Designing an antibody Fv against a bacterial DUF5615 domain-containing protein

The starting design was an antibody Fv that sat against a helix and neighboring loops of its target, a bacterial DUF5615 domain-containing protein. All structures were computed, and every statement about binding is a prediction from a modeled interface, not a measurement.

Target sequence: MKFILDANIPYSAKELFKRPYEVVHVRDVGLTHAGDEEIIVYSLRERAIVITRDMDFANIILHPIESHAGAVVLRFPSFFTAKQIKKFLARFLLMVDIDLLLNSITIVEPSRYRIRSKQ

Starting design: VH: EVQLVQSGAEVKKPGSSVKVSCKASGYTFEDYFMHWVRQAPGQGLEWIGEIDPSGGLTNYNQKFKDRATLTVDKSTSTAYMELSSLRSEDTAVYYCARDDIDLDSGELSVIWGQGTLVTVSS VL: DIQMTQSPSSVSASVGDRVTITCKASQGIYNGLAWYQQKPGKSPKLLIYAANRLASGVPSRFSDSGSGTDFTLTISSLQPEDFATYFCQQFLSITTTFGGGTKVEIK

Co-folded model of the target and the binder:
Amino acid sequence: MKFILDANIPYSAKELFKRPYEVVHVRDVGLTHAGDEEIIVYSLRERAIVITRDMDFANIILHPIESHAGAVVLRFPSFFTAKQIKKFLARFLLMVDIDLLLNSITIVEPSRYRIRSKQ
Amino acid sequence: EVQLVQSGAEVKKPGSSVKVSCKASGYTFEDYFMHWVRQAPGQGLEWIGEIDPSGGLTNYNQKFKDRATLTVDKSTSTAYMELSSLRSEDTAVYYCARDDIDLDSGELSVIWGQGTLVTVSS
Amino acid sequence: DIQMTQSPSSVSASVGDRVTITCKASQGIYNGLAWYQQKPGKSPKLLIYAANRLASGVPSRFSDSGSGTDFTLTISSLQPEDFATYFCQQFLSITTTFGGGTKVEIK
Repeated sequence: MKFILDANIPYSAKELFKRPYEVVHVRDVGLTHAGDEEIIVYSLRERAIVITRDMDFANIILHPIESHAGAVVLRFPSFFTAKQIKKFLARFLLMVDIDLLLNSITIVEPSRYRIRSKQ
Repeated sequence: EVQLVQSGAEVKKPGSSVKVSCKASGYTFEDYFMHWVRQAPGQGLEWIGEIDPSGGLTNYNQKFKDRATLTVDKSTSTAYMELSSLRSEDTAVYYCARDDIDLDSGELSVIWGQGTLVTVSS
Repeated sequence: DIQMTQSPSSVSASVGDRVTITCKASQGIYNGLAWYQQKPGKSPKLLIYAANRLASGVPSRFSDSGSGTDFTLTISSLQPEDFATYFCQQFLSITTTFGGGTKVEIK
């Protein structure tokens, strides 16, 4: 299973993903300044789950669930530091069955998360 | 050595409030969530809530949301749990706990305070 | 909130016995389950998390099986230090909840 971290996710958050999972940051694959559509193309091609703070990925009218391999959208306060983003993301990854993130939209907040699957 | 040392036992009257302290040492206080859990005599564990010391963000069990207040003092590395409008059923041992996820191994560890007995009686 | 139901409430067993404890969630929790051990007058100790991962320093005689709603803690060969109360915990929701506990007593 593969993940792609959007530009608004700290690069050091890659360390949260242990074998056998693969992770890239948009910086690693030349997508640092990419728009949503370019990240979606990568997601489909590589079967990579997108991790982002961009709420547009949660909008099923703009980005239908079947248009990407999965999206995890972090709805964290804009004042969160990189350390806080990593702390809350690390806890979410411990709590969730990562296999459920594939082909779904997951919204993560500091106090809860919700998974919306196709169907 | 990581330690969580809690304040001493308290006896309270119904309708009053209690504030339990939890002093942390041996780690960077701001880096870890602090949880509060209670255990009534002869019963199971009940989660009260948690606080992120770095920003003061709190999450509460809905049961306690109107009566519990979690705070921190970063300068003394101390977490506080205040429970108001005490009733006899609030008699319990109150624990603080810190979880830690090792970023290299993904290993979870949990460190608990020694517990604070709060007795609510008339 | 997700309710956790443990059974039995107590077990009488001898050293060397295989002991099983069950925990049932009121809804699916995937692998979001942990087990704790607590001895009288002591704080709880984490045994198992994420349904099947042993905490550091926990003996391999402790294991978990199950997923979804039904989980079982197994002690394959009970040792003298294993007489304690055991709790399950769901952590799928950040509003975490615990089972009522199972006391393992010497027969």

Numbering runs sequentially along each chain. Antibody residues are marked heavy-chain or light-chain, and unmarked residues belong to the target.

Heavy-chain D31, D52 and E50 formed salt bridges with K83, K87 and R91, respectively, along the target helix. Heavy-chain F33 and L57 lay against F88, while heavy-chain I101 and L108 and light-chain Y49 and F91 gathered around L94. CDR-L3 also reached M95, S111 and Y113.

Step 1. The mutations were heavy-chain I101->V/L103->I, both in CDR-H3. The original isoleucine rested on A90 and L94, and the leucine lay against E15 and L16, with a backbone hydrogen bond to K18. With these changes, binding was expected to decrease relative to the starting design, which was retained. The variant could not be placed reliably. A shorter side chain or a relocated branch may have loosened the loop's fit, but the effects were not separated.

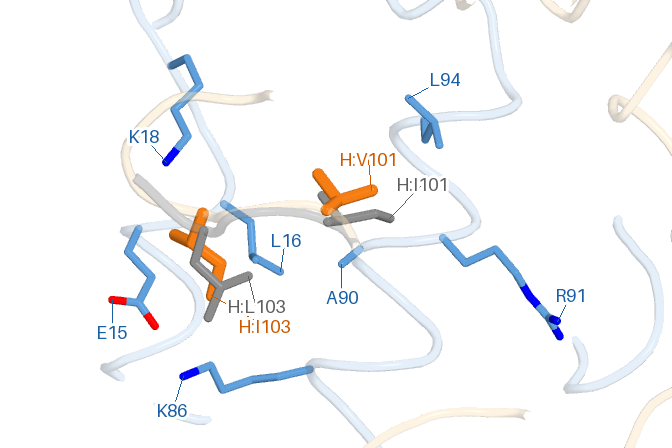
Heavy-chain I101->V/L103->I overlaid on the earlier pose near E15, L16, K18, A90 and L94, with old side chains gray, new ones orange and target residues blue. The close-ups each come from a single predicted structure, whose polar contacts are dashed; the discussion ignores those that don't recur across predictions.

Step 2. Heavy-chain E30->D shortened a CDR-H1 residue that made a backbone hydrogen bond to K87. Against the target, the variant was predicted to perform about on par with the starting design, and it was not adopted. The hydrogen bond persisted, which suggested that side-chain length mattered little here. Elsewhere, heavy-chain I101 lost contact with A90, and heavy-chain L103 with E15.

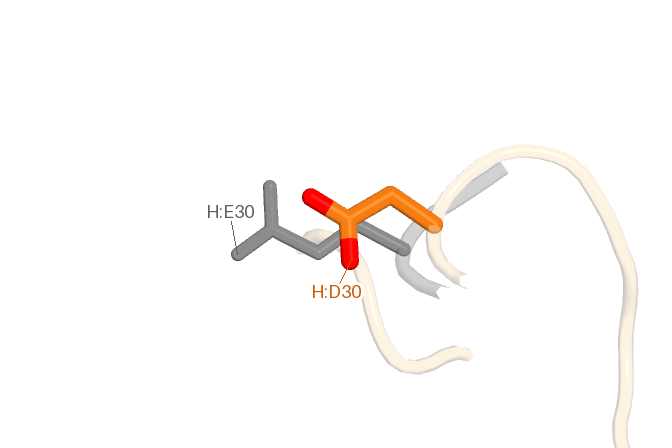
Heavy-chain E30->D, with no target residue near enough to be drawn.

Step 3. Light-chain I94->E replaced a CDR-L3 isoleucine lying against R91, M95 and S111. The variant showed poorer predicted binding and was dropped. No dependable pose emerged. Although glutamate can pair with arginine, this site probably favored a nonpolar side chain covering M95 over a charge that would have to shed water.

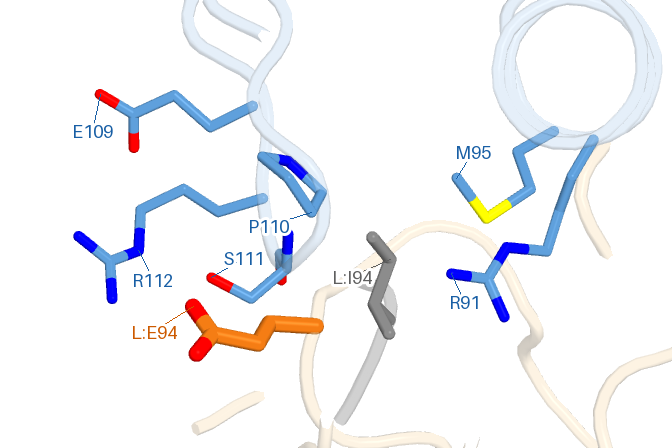
Light-chain I94->E overlaid on the earlier pose beside R91, M95, E109 and S111.

Step 4. Heavy-chain S54->A removed the hydroxyl from a CDR-H2 serine that only grazed Q84 and K87. According to the model, the mutation likely enhanced binding, and the variant became the best design so far. The alanine settled against Q84, and heavy-chain I101 gained contact with R91. A methyl group may have fitted there more easily than a hydroxyl needing a hydrogen-bond partner.

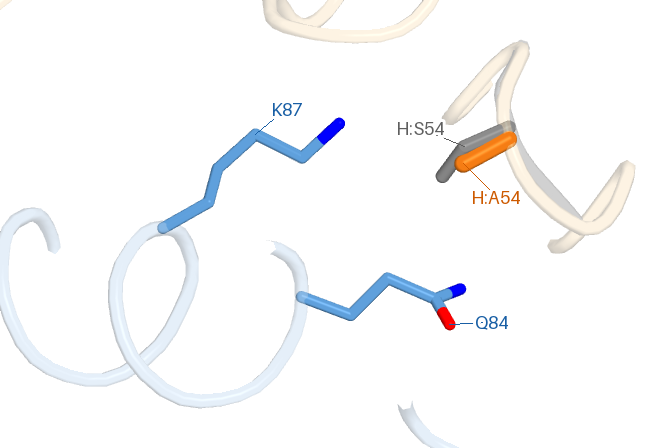
Heavy-chain S54->A beside Q84 and K87.

Step 5. Heavy-chain F33->Y/light-chain R53->N altered a CDR-H1 ring seated against K87, F88 and R91, and a CDR-L2 arginine at the fringe of L94. With both mutations, engagement was predicted to be severely impaired, and the step 4 design stayed. There was no trustworthy pose to explain why. The added hydroxyl may have been crowded against the helix, although losing the arginine could also have mattered.

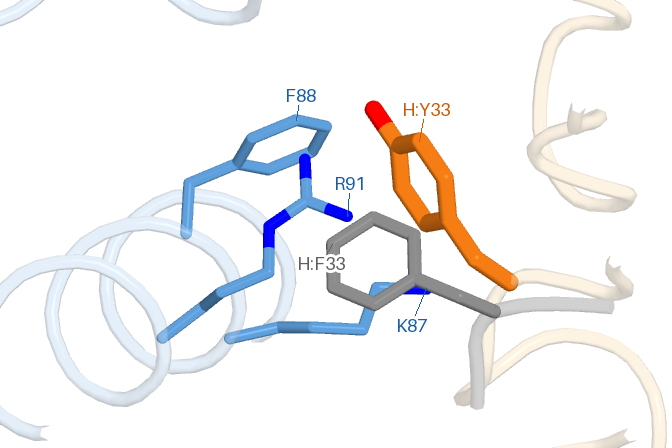
Heavy-chain F33->Y overlaid on the earlier pose beside K87, F88 and R91.

Step 6. Heavy-chain G55->P/G106->S replaced glycines in CDR-H2 and CDR-H3 that scarcely reached Q84 and K18, respectively. In the modeled complex, the variant bound far less favorably than the best design so far and was discarded. Its placement was uncertain. Glycine permits backbone angles that other residues, especially proline, resist, so either loop may have been distorted.

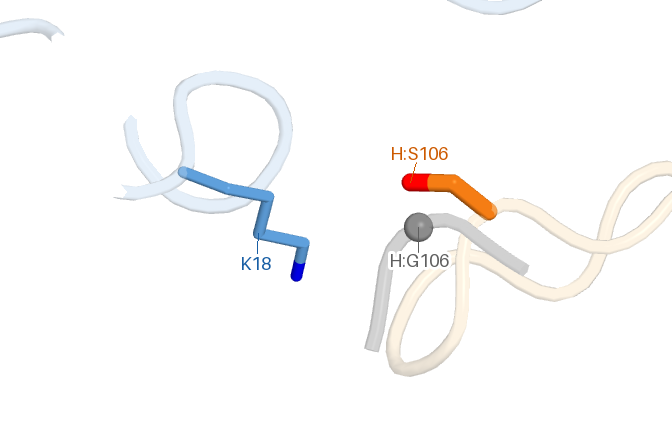
Heavy-chain G106->S beside K18.

Step 7. Heavy-chain F33->W, made alone, enlarged the ring that met K87, F88 and R91. Once it was introduced, binding was expected to fall steeply relative to the best design so far, which was kept. No convincing pose was found. The indole was plausibly too bulky for this position as it then faced the helix.

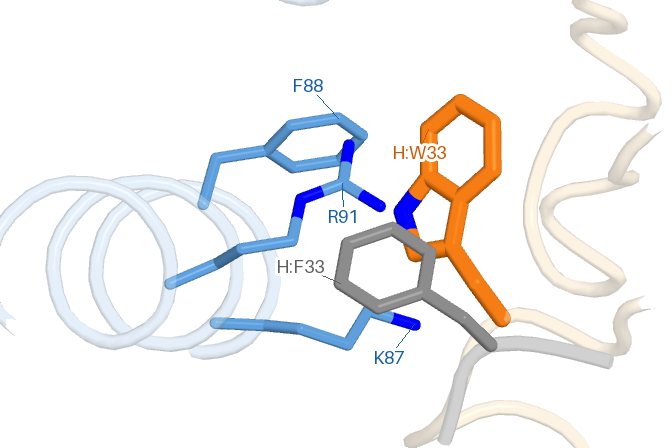
Heavy-chain F33->W overlaid on the earlier pose beside K87, F88 and R91.

Step 8. Heavy-chain D104->N/L108->V changed CDR-H3. The aspartate lay near the similarly charged E15 and made a backbone hydrogen bond to K18, while the leucine touched L94. The variant was predicted to perform worse than the best design so far and was set aside. Its contacts could not be established. Any relief of charge repulsion may have been outweighed by reduced reach toward L94 or an altered loop shape.

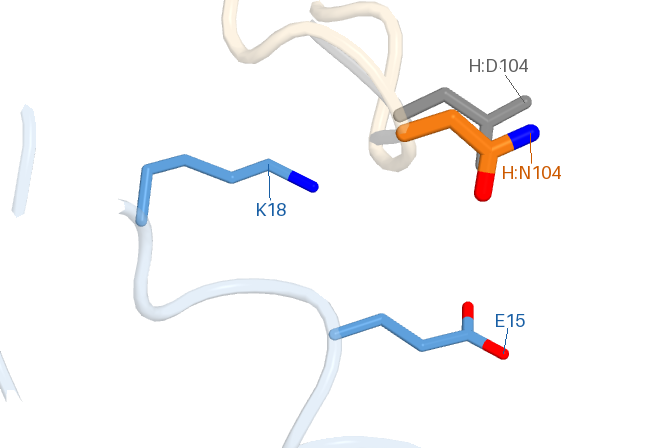
Heavy-chain D104->N beside E15 and K18.

Step 9. Heavy-chain D52->Y/A54->T changed CDR-H2. The aspartate formed a salt bridge with K87, hydrogen-bonded to Q84 and touched F88, and the alanine rested on Q84. The variant showed better predicted binding and became the best design so far. The antibody shifted on the target. The tyrosine kept a hydrogen bond to Q84 and nestled among F79, F80 and F88, while the threonine met F79. Heavy-chain F33 exchanged K87 for P110, heavy-chain E50 hydrogen-bonded to S111, and heavy-chain D100 took over the salt bridge to K87. Heavy-chain E30 and D31 lost their links to K87 and K83. Covering the aromatic patch probably repaid those losses, though neither mutation was tested alone.

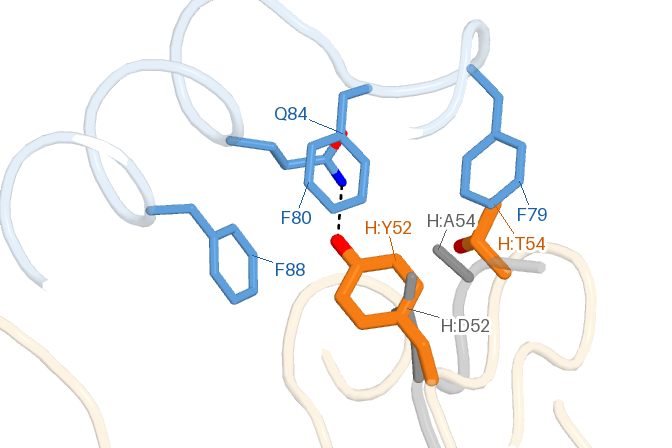
Heavy-chain D52->Y/A54->T beside F79, F80, Q84 and F88, with the previous antibody overlaid on the new pose.

Step 10. Heavy-chain Y32->W/light-chain N31->W replaced a CDR-H1 tyrosine that brushed K87 and a CDR-L1 asparagine that lay against M95, their backbones hydrogen-bonded. The model indicated that the pair likely diminished binding, so the step 9 design remained. Heavy-chain W32 contacted K87, F88 and R91, and light-chain W31 contacted M95 and Y113. Neighboring light-chain residues gained backbone hydrogen bonds to M95 and D97, while heavy-chain I101 gained contact with L94 but lost its backbone hydrogen bond to K87. These largely added contacts did not explain the decline.

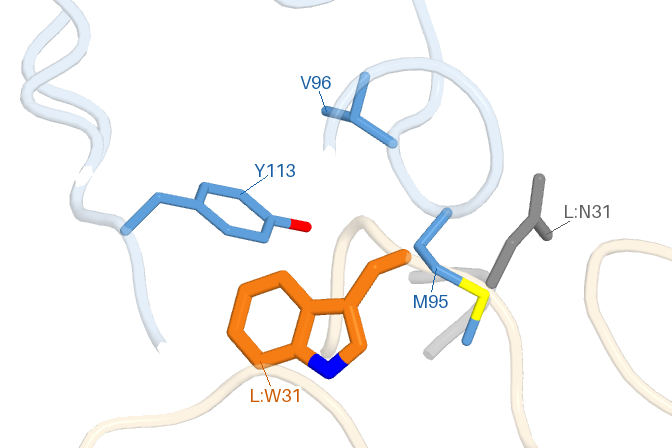
Light-chain N31->W beside M95, V96 and Y113.

Step 11. Light-chain Y30->S removed a CDR-L1 ring that leaned on L100. With this mutation, engagement was predicted to be enhanced, and it was carried forward. The serine lay against V96 and D97, and the backbone of light-chain G32 hydrogen-bonded to that of M95, although heavy-chain Y52 lost its hydrogen bond to Q84. The smaller residue may have let the loop approach the target backbone more closely.

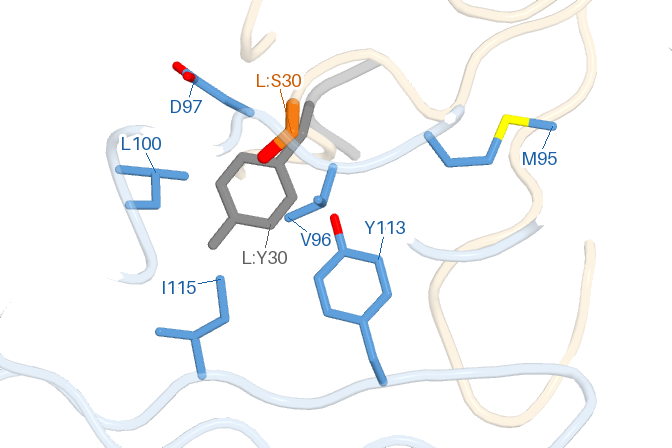
Light-chain Y30->S beside M95, V96, D97, L100 and Y113.

Step 12. Heavy-chain Y32->A/F33->W changed adjacent CDR-H1 residues. The tyrosine only skimmed K87, and the phenylalanine now sat against F88 and P110. In the modeled complex, the variant bound more favorably than the best design so far and replaced it. The alanine made no lasting contact, while the tryptophan retained F88 and P110. Heavy-chain D31 regained its salt bridge to K83, heavy-chain Y52 traded contact with F79 for Q84, and heavy-chain T54 reached F80. Hydrogen bonds from heavy-chain E50 to S111 and heavy-chain I101 to K87 disappeared. The contrast with step 7 suggested that the shifted pose, the smaller neighbor, or both had made room for the indole.

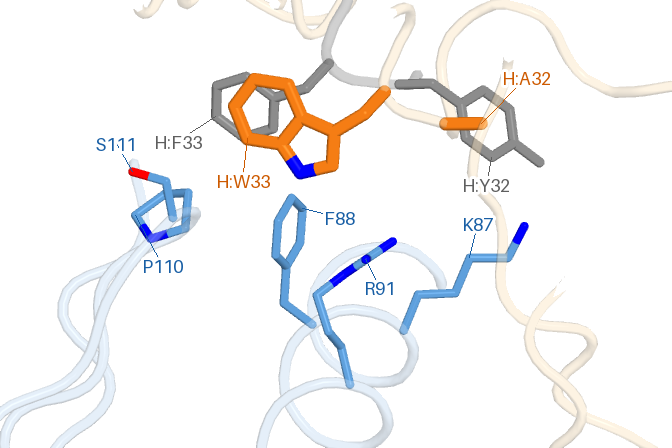
Heavy-chain Y32->A/F33->W beside K87, F88, R91, P110 and S111.

Step 13. Heavy-chain G106->L added a side chain at a CDR-H3 position now in marginal contact with L94. With leucine in place, binding was expected to stay roughly level with the best design so far, and the mutation was not kept. The leucine reached L16 and K18, and heavy-chain W33 gained contact with S111. The extra packing may have been too peripheral to matter, or offset by the loss of glycine's flexibility.

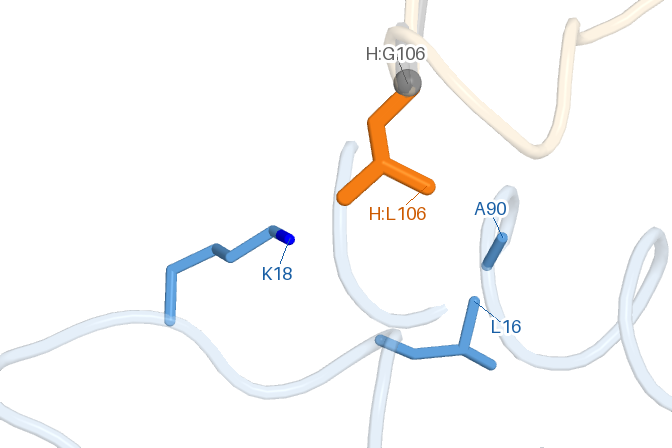
Heavy-chain G106->L beside L16, K18 and A90.

Step 14. Heavy-chain Y52->S/L103->Q replaced the CDR-H2 ring lying against F80, Q84 and F88, and the CDR-H3 leucine now resting along K86 and K87. Against the target, the variant was predicted to perform far worse than the best design so far, and it was rejected. It yielded no reliable pose. Both mutations removed nonpolar surface, a likely cause, but their shares could not be distinguished.

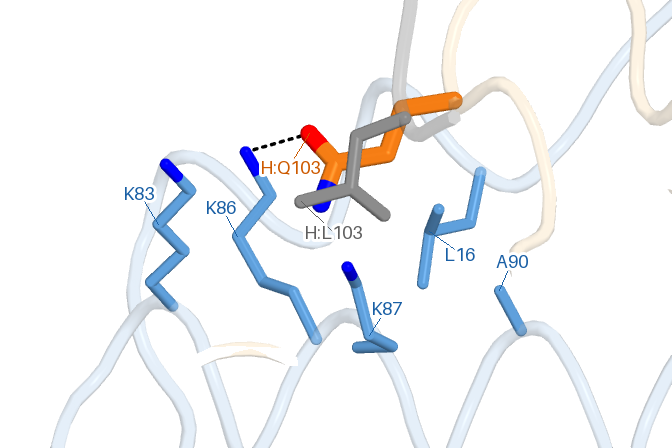
Heavy-chain L103->Q beside L16, K83, K86, K87 and A90.

The step 12 design was the best overall, with a confidently modeled interface and far better predicted binding than the start. It carried heavy-chain Y32->A/F33->W/D52->Y/S54->T and light-chain Y30->S.

Final design: VH: EVQLVQSGAEVKKPGSSVKVSCKASGYTFEDAWMHWVRQAPGQGLEWIGEIYPTGGLTNYNQKFKDRATLTVDKSTSTAYMELSSLRSEDTAVYYCARDDIDLDSGELSVIWGQGTLVTVSS VL: DIQMTQSPSSVSASVGDRVTITCKASQGISNGLAWYQQKPGKSPKLLIYAANRLASGVPSRFSDSGSGTDFTLTISSLQPEDFATYFCQQFLSITTTFGGGTKVEIK

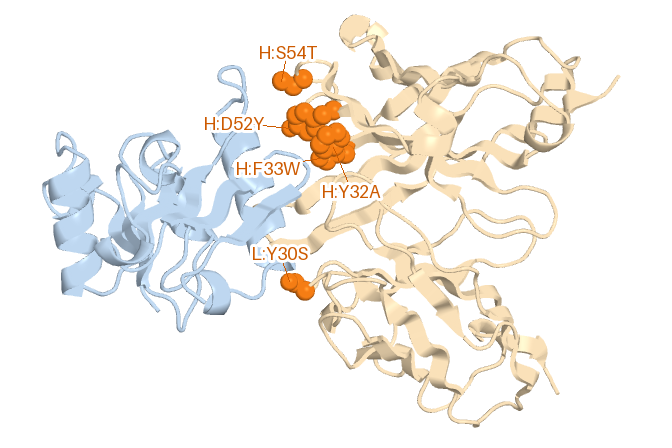
The final complex, with the target pale blue, the antibody pale orange and side chains that differ from the start as orange spheres.

For this target, the predictions favored covering F79, F80, F88 and P110 with aromatic residues at heavy-chain 33 and 52, supported by heavy-chain L57 and a compact heavy-chain T54 that also hydrogen-bonded to Q84. Acidic heavy-chain D31, D100 and D99 paired with K83, K87 and R91, respectively. Nonpolar heavy-chain I101 and L103 lay along the helix, and light-chain Y49, F91 and L92 covered L94, M95 and Y113. A small residue was favored at light-chain 30, where serine finally hydrogen-bonded to Y113, beside the backbone link from light-chain N31 to M95.

The predictions disfavored glutamate at light-chain 94. They also went against paired mutations that trimmed CDR-H3 hydrophobic residues, stripped nonpolar surface from heavy-chain 52 and 103, included proline at heavy-chain 55, or put tryptophans at heavy-chain 32 and light-chain 31. A larger ring at heavy-chain 33 was favored only in the shifted pose with alanine beside it, so its value appeared to depend on its surroundings.